The target is the transcriptional regulatory protein DegU.

Target sequence: MTTAATPITIMVTEDHGIVRQGIISILERQPDFTIVAEAKDGLEAVALYATHQPDITLMDLRMPNLEGVEAITRIREYSPDARIIILTTYDTDEDIYRGLQAGARGYILKDADFEDLVDAVRTVHKGKRYLPPNVALKLAERMDTEELTEREQDVLNLMVLGTSTPALAKALNISEGTVKFHINHIFQKLGVNDRTQAVIAALRRGLVRLDD

Starting minibinder: MSPAERAKKWRKYREKIIANINKEEAKIKLEEVKFIIDVLEEAGKGHKEIEIRIGQYKELKKDLEEFLKQ

The predicted pose of the binder on its target:
């Protein structure tokens, strides 16, 4: 063993126990990786980061008690050099942007190969950003879509909640014809053909938020 | 969509942003655009489509900077 060989210390944050153990099993196969902490939610991740000071933190975005973006923000308030990799199922341009802007140095989808996860850890440990091309292209699409007018945004917000055309007209105090005009323009701007596709696109692109 | 159609759509998008933005919004948008360029340049070197997107965002950056000088 070389005298300079220091393992890469890793904390894994994931609320699902089987998924968390699977991630750890993959990482532990690497002789230079050491798992130093496991967190089940964002609050635990913040606390364990302070205790263990891991070289790399894997962070899911959607967890109970404290979401991943907020956990990243809190960790980086105390440790601006924290090297955090998001590992998640969520791939909207809003999720990607928020995660990276909070200070994550890597973003990996959970359907990635285990070699990609190992590569991400090594890349970020070297001080480089890890962003797969498909995630990078999704981020790039954030500014690609024609902006909706204020009224089109109002219509889209209500469409996502399942509001019918007659109900939209009543809620916005406009005619059903005017509602249909706005809906058609939303379809054109989003590049979709029907209401179901429009709702899916709005959620995928982060153009609306579902209330808690 | 052809490259010419994509360039035209992108130019119209940038014009619409500038027409509908105030100075405070432009400052926020400029910081977002700068961040996206930085991330894409670091992560996407050698990828043709990402290089095209970087160029597009640099055009928007220039437009926002010119707007803010007024």
């Amino acid at each position: 063993m070389t005298t300079a060989a220091t393992p890469i210390t890793i904390m894994v944050t994931e609320d699902h126990g089987i998924v968390r153990q699977g991630i750890i099993s993959i990482l532990e196969r690497q002789p230079d990786f050491t798992i130093v902490a496991e967190a089940k939610d964002g609050l635990e991740a913040v606390a364990l980061y302070a205790t263990h000071q891991p070289d790399i933190t894997l962070m899911d975005l959607r967890m109970p008690n404290l979401e991943g973006v907020e956990a990243i923000t809190r960790i980086r308030e105390y440790s601006p050099d924290a090297r955090i990799i998001i590992l998640t199922t969520y791939d909207t341009d809003e999720d990607i942007y928020r995660g990276l802007q909070a200070g994550a140095r890597g973003y990996i989808l959970k359907d990635a190969d285990f070699e990609d996860l190992v590569d991400a850890v090594r890349t970020v440990h070297k001080g480089k950003r890890y962003l797969p091309p498909n995630v990078a292209l999704k981020l790039a699409e954030r500014m690609d879509t024609e902006e909706l007018t204020e009224r089109e945004q109002d219509v889209l917000n209500l469409m996502v909640l399942g509001t019918s055309t007659p109900a939209l007209a009543k809620a916005l105090n406009i005619s059903e014809g005017t509602v249909k005009f706005h809906i058609n323009h939303i379809f054109q701007k989003l590049g979709v053909n029907d209401r179901t596709q429009a709702v899916i696109a709005a959620l995928r692109r982060g153009l609306v938020r579902l209330d808690d | 969509m052809s490259p010419a159609e994509r360039a035209k759509k992108w130019r119209k998008y940038r014009e619409k942003i500038i027409a509908n933005i105030n100075k405070e919004e432009a400052k926020i948008k400029l910081e977002e655009v700068k961040f996206i360029i930085d991330v894409l340049e670091e992560a996407g070197k050698g990828h043709k489509e990402i290089e095209i997107r970087i160029g597009q965002y640099k055009e928007l950056k220039k437009d926002l900077e010119e707007f803010l000088k007024q």

Every structure and every verdict on binding here comes from a computed prediction, not a measurement.

## Step 1: Y13K/K29R

Does the Y13K/K29R variant hold on to DegU more tightly? The prediction says yes. On the binder's first helix, Lys13 gives up tyrosine's packing against target Met143, but adds a salt bridge to DegU's Glu146 and a hydrogen bond to its Asp144 backbone. On the second helix, position 29 trades a salt bridge with target Glu147 for a hydrogen bond to Gln188. Either mutation could be responsible, and both enter the working design.

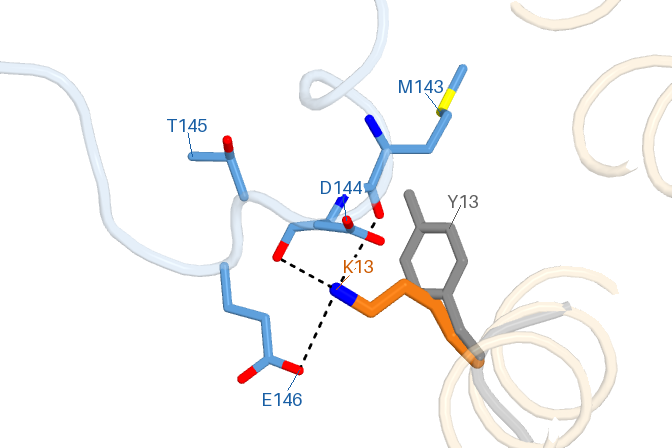
Y13K, with the old side chain gray, the new one orange, and target Met143, Asp144, Thr145 and Glu146 blue. Here and below, any dashes link polar atoms that lie close in one sampled model; the text counts only contacts that most of the models share.

## Step 2: K34E

Would K34E tighten or loosen the grip? Neither, the prediction suggests. This second-helix position makes no lasting contact with DegU under either charge, which may explain the indifference. The working design keeps Lys34.

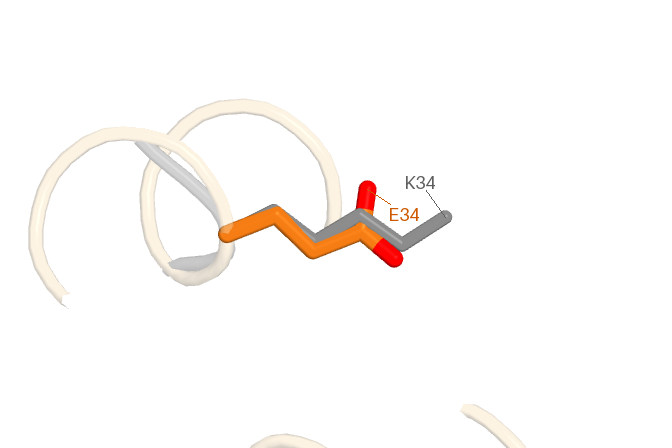
K34E, with no target residue near enough to draw.

## Step 3: K13I

Is binding preserved in the K13I variant? Preserved and improved, as modelled. Ile13 surrenders lysine's salt bridge and hydrogen bonds and simply rests against target Asp144. Elsewhere, binder Ile36, Ile50 and Arg53 gain contacts, so a compact hydrophobic side chain may let the helices settle better. Ile13 is carried forward.

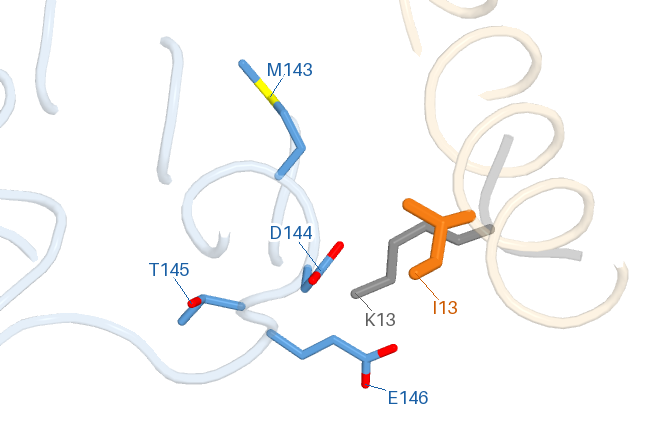
K13I beside target Met143, Asp144, Thr145 and Glu146.

## Step 4: R29L/E42D

Does R29L/E42D hold the target more tightly? Seemingly not; its predicted grip loosens. Leu29 lies against target Met143, as Arg29 now does in the working design. Further along the second helix, the shorter Asp42 keeps the salt bridge to target Arg129 but loses the hydrogen bond to its backbone. The cost could lie in that shorter reach or in the charge removed at 29. Neither mutation is kept.

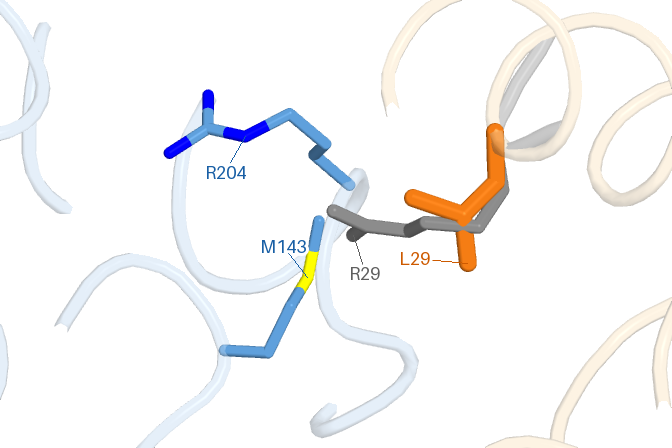
R29L with target Met143 and Arg204.

## Step 5: E32Y

Would E32Y tighten or loosen the grip? Loosen it greatly, by prediction. Glu32, on the second helix, sits against target Tyr97 and Met143 and pairs with the charge of Arg142. Tyrosine offers that arginine only a hydrogen bond. The binder also shifts, perhaps to accommodate the ring, reaching target Arg205 while its own Ile13, Arg29 and Ile36 lose contacts. Glu32 stays.

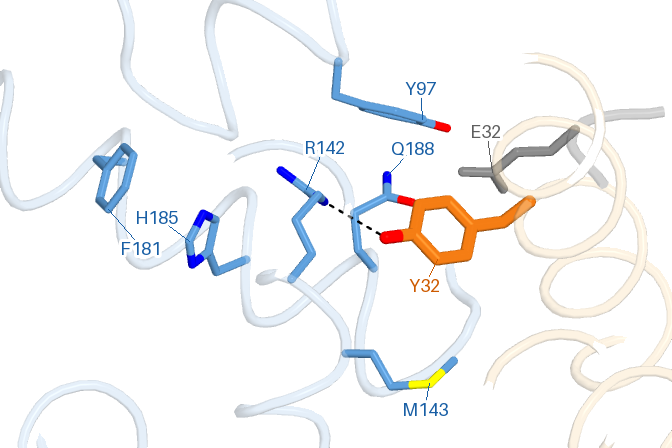
E32Y among target Tyr97, Arg142, Met143 and Gln188.

## Step 6: R53L

Is binding preserved with R53L? No, it is predicted to fall. From the third helix, Arg53 forms a salt bridge with target Asp144 and a hydrogen bond to the Ala140 backbone. Leucine still touches that alanine but can make neither polar link, and new contacts from the first helix apparently fail to compensate. The working design keeps Arg53.

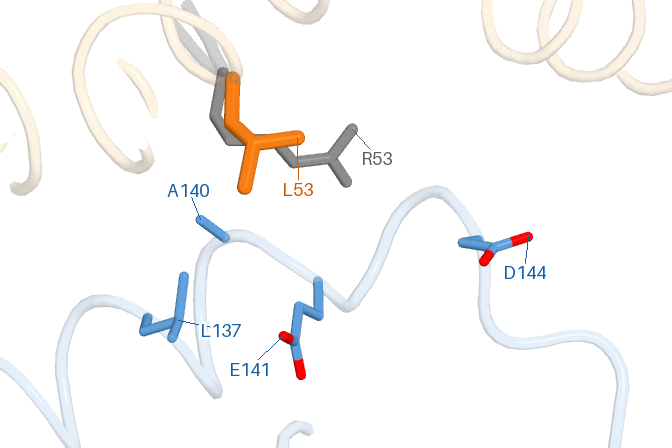
R53L near target Leu137, Ala140, Glu141 and Asp144.

## Step 7: E49D/Y57R

Does E49D/Y57R hold on more tightly? Seemingly not; its modelled grip loosens sharply. Both sites are on the third helix. Asp49 only grazes target Leu137, where glutamate lies snugly. Arg57 gains a salt bridge to target Asp144 but forfeits tyrosine's packing against Ala140 and Met143. Lost nonpolar contact at either site may outweigh the new charge pair, and both mutations are dropped.

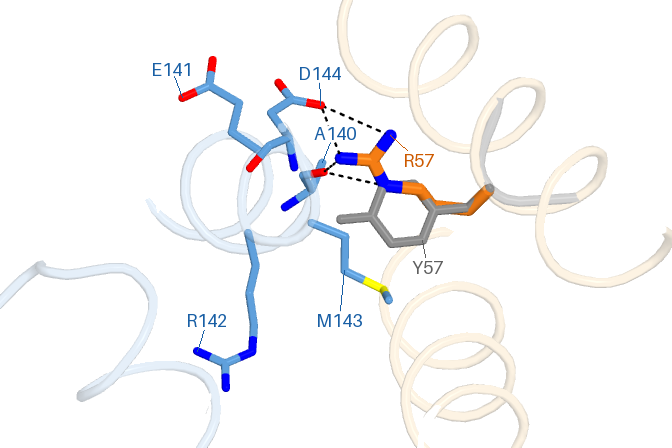
Y57R beside the target stretch from Ala140 to Asp144.

## Step 8: E25Q

Would E25Q tighten or loosen the hold? Likely neither, in the model. Early in the second helix, Glu25 just brushes target Asn184, whereas glutamine makes a hydrogen bond to DegU's Val192 backbone. Such a bond may do little more than replace one with water. Glu25 remains.

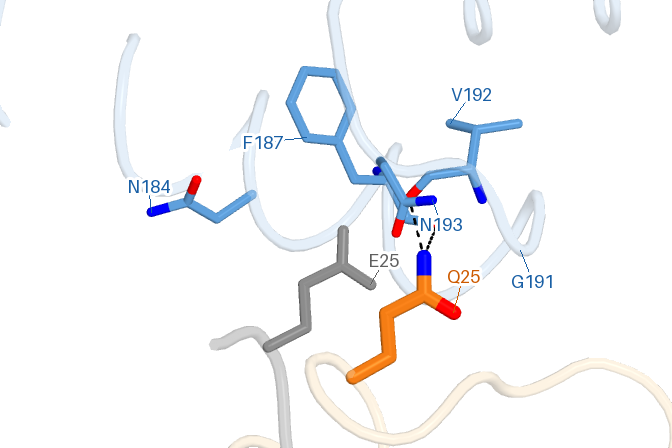
E25Q near target Asn184, Phe187 and Val192.

## Step 9: H47N

Is binding preserved in the H47N variant? Yes, predicted binding is essentially unchanged. His47, in a binder loop, leans on target Pro133, which the smaller asparagine hardly reaches. That contact therefore seems dispensable, but with nothing gained, the working design keeps His47.

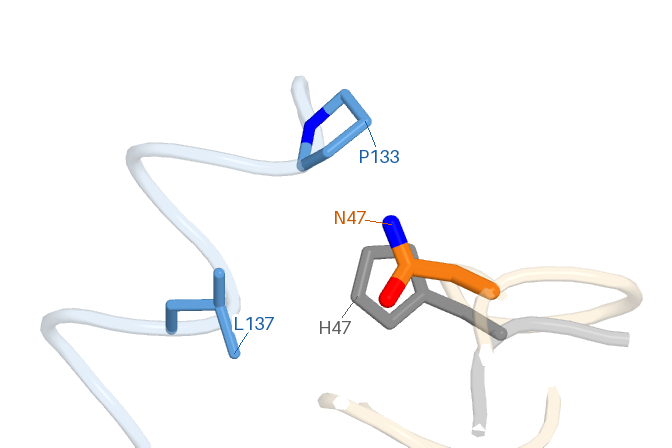
H47N with target Pro133 and Leu137.

## Step 10: I17D/V33M

Does I17D/V33M grip DegU more tightly? Seemingly not; predicted binding is far weaker. Ile17 on the first helix and Val33 on the second only skim target Met143, and the variant cannot be placed reliably on DegU, so contacts do not explain the loss. A new charge or extra bulk might disturb the packing between the binder's own helices. Neither is adopted.

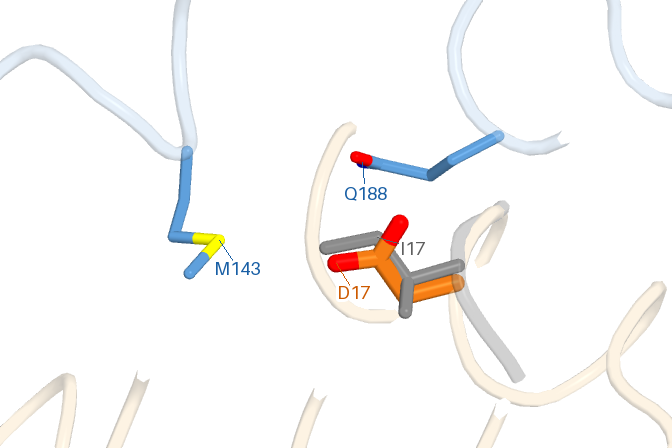
I17D laid onto the working design's pose, near target Met143 and Gln188.

## Step 11: I13A/N22Q

Would I13A/N22Q tighten or loosen the grip? Loosen it, the prediction says. Ala13 still meets target Asp144, and Gln22, in a loop, gains a contact with target Asn193. Alanine may bury too little surface compared with isoleucine, though the loop mutation could also be the cause. The working design is unchanged.

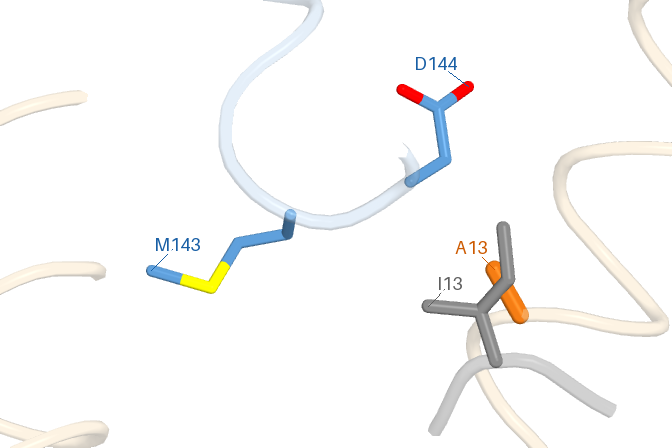
I13A beside target Met143 and Asp144.

## Step 12: E32I

Is binding preserved with E32I? No, it is predicted to drop steeply. Isoleucine cannot replace glutamate's salt bridge to target Arg142, a plausible reason for the loss. No trustworthy bound arrangement emerges, however, so the new contacts are unknown. Glu32 is retained.

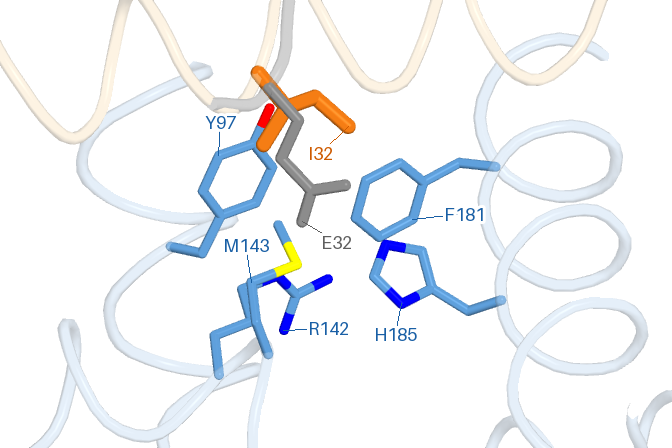
E32I laid onto the working design's pose, near target Tyr97, Arg142 and Met143.

## Step 13: E32Q

Does the E32Q variant hold on more tightly? Seemingly not; its computed grip is much looser. Glutamine has nearly glutamate's shape and still rests against target Tyr97 and Met143, but the salt bridge to Arg142 is gone. With three uncharged replacements all faring badly, the negative charge looks like the essential feature. Glu32 stays again.

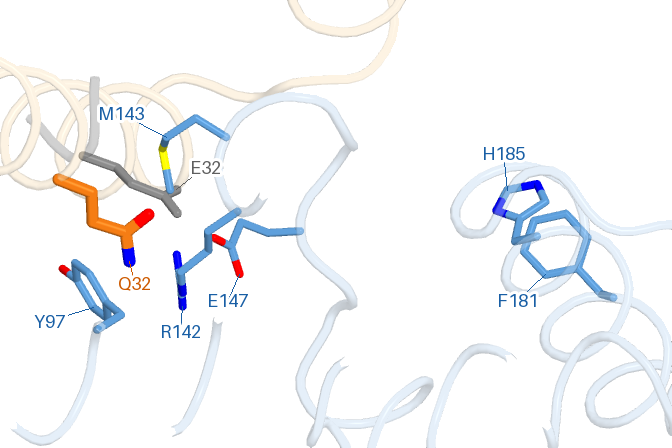
E32Q among target Tyr97, Arg142, Met143 and His185.

## Step 14: Y57L

Would Y57L tighten or loosen the grip? Tighten it, by prediction. Leucine loses tyrosine's hydrogen bonds to the backbone of target Ala140 and Met143 but, unlike the arginine tried earlier, stays packed against both. Binder Val33 and Ile36 also close in on that methionine. Nonpolar fit seems to matter more here than hydrogen bonding, and Leu57 joins the working design.

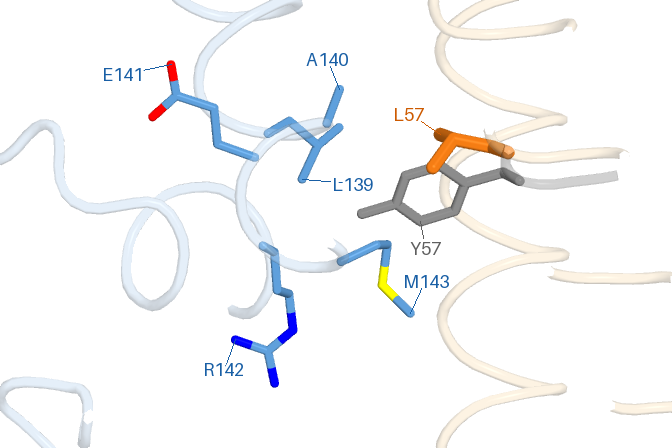
Y57L beside the target stretch from Leu139 to Met143.

## Step 15: R29Q

Is binding preserved in the R29Q variant? No, predicted binding is greatly reduced. In the current working design, Arg29 both lies against target Met143 and hydrogen-bonds to its backbone. Glutamine keeps only the packing, suggesting that arginine's reach or charge matters. Arg29 is kept.

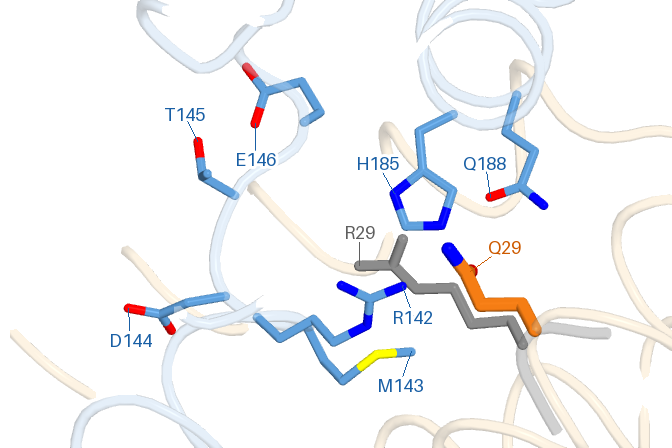
R29Q near target Met143, Glu146, His185 and Gln188.

## What does DegU want from a binder?

The best design is the one from step 14, carrying Y13I/K29R/Y57L, and it is predicted to bind far better than the start.

Final sequence: MSPAERAKKWRKIREKIIANINKEEAKIRLEEVKFIIDVLEEAGKGHKEIEIRIGQLKELKKDLEEFLKQ

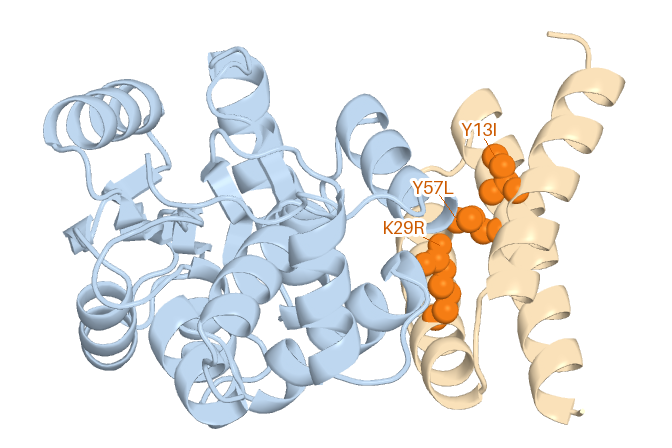
The final complex, with DegU pale blue, the binder pale orange, and side chains that differ from the start as orange spheres.

The predictions favor a nonpolar face held in place by a few charged side chains. Binder Phe35, Ile36, Val39, Leu40 and Ile50 cover a target surface that includes Tyr97, Leu100, Ala136, Leu137 and Leu139, although no step tests these positions. Near DegU's Met143 and Asp144, medium-sized hydrophobic residues are favored: isoleucine over lysine at binder position 13, and leucine over tyrosine at 57.

Among the binder's charges, the clearest preference is for Glu32, facing target Arg142. Arginine is favored at 29, reaching the target's Met143 backbone, and at 53, bridging to its Asp144. The predictions argue against neutralizing any of these three. Less certainly, because the mutations come in pairs, they also discourage shortening Ile13, Glu42 or Glu49, enlarging Val33, or putting a charge at 17 or 57.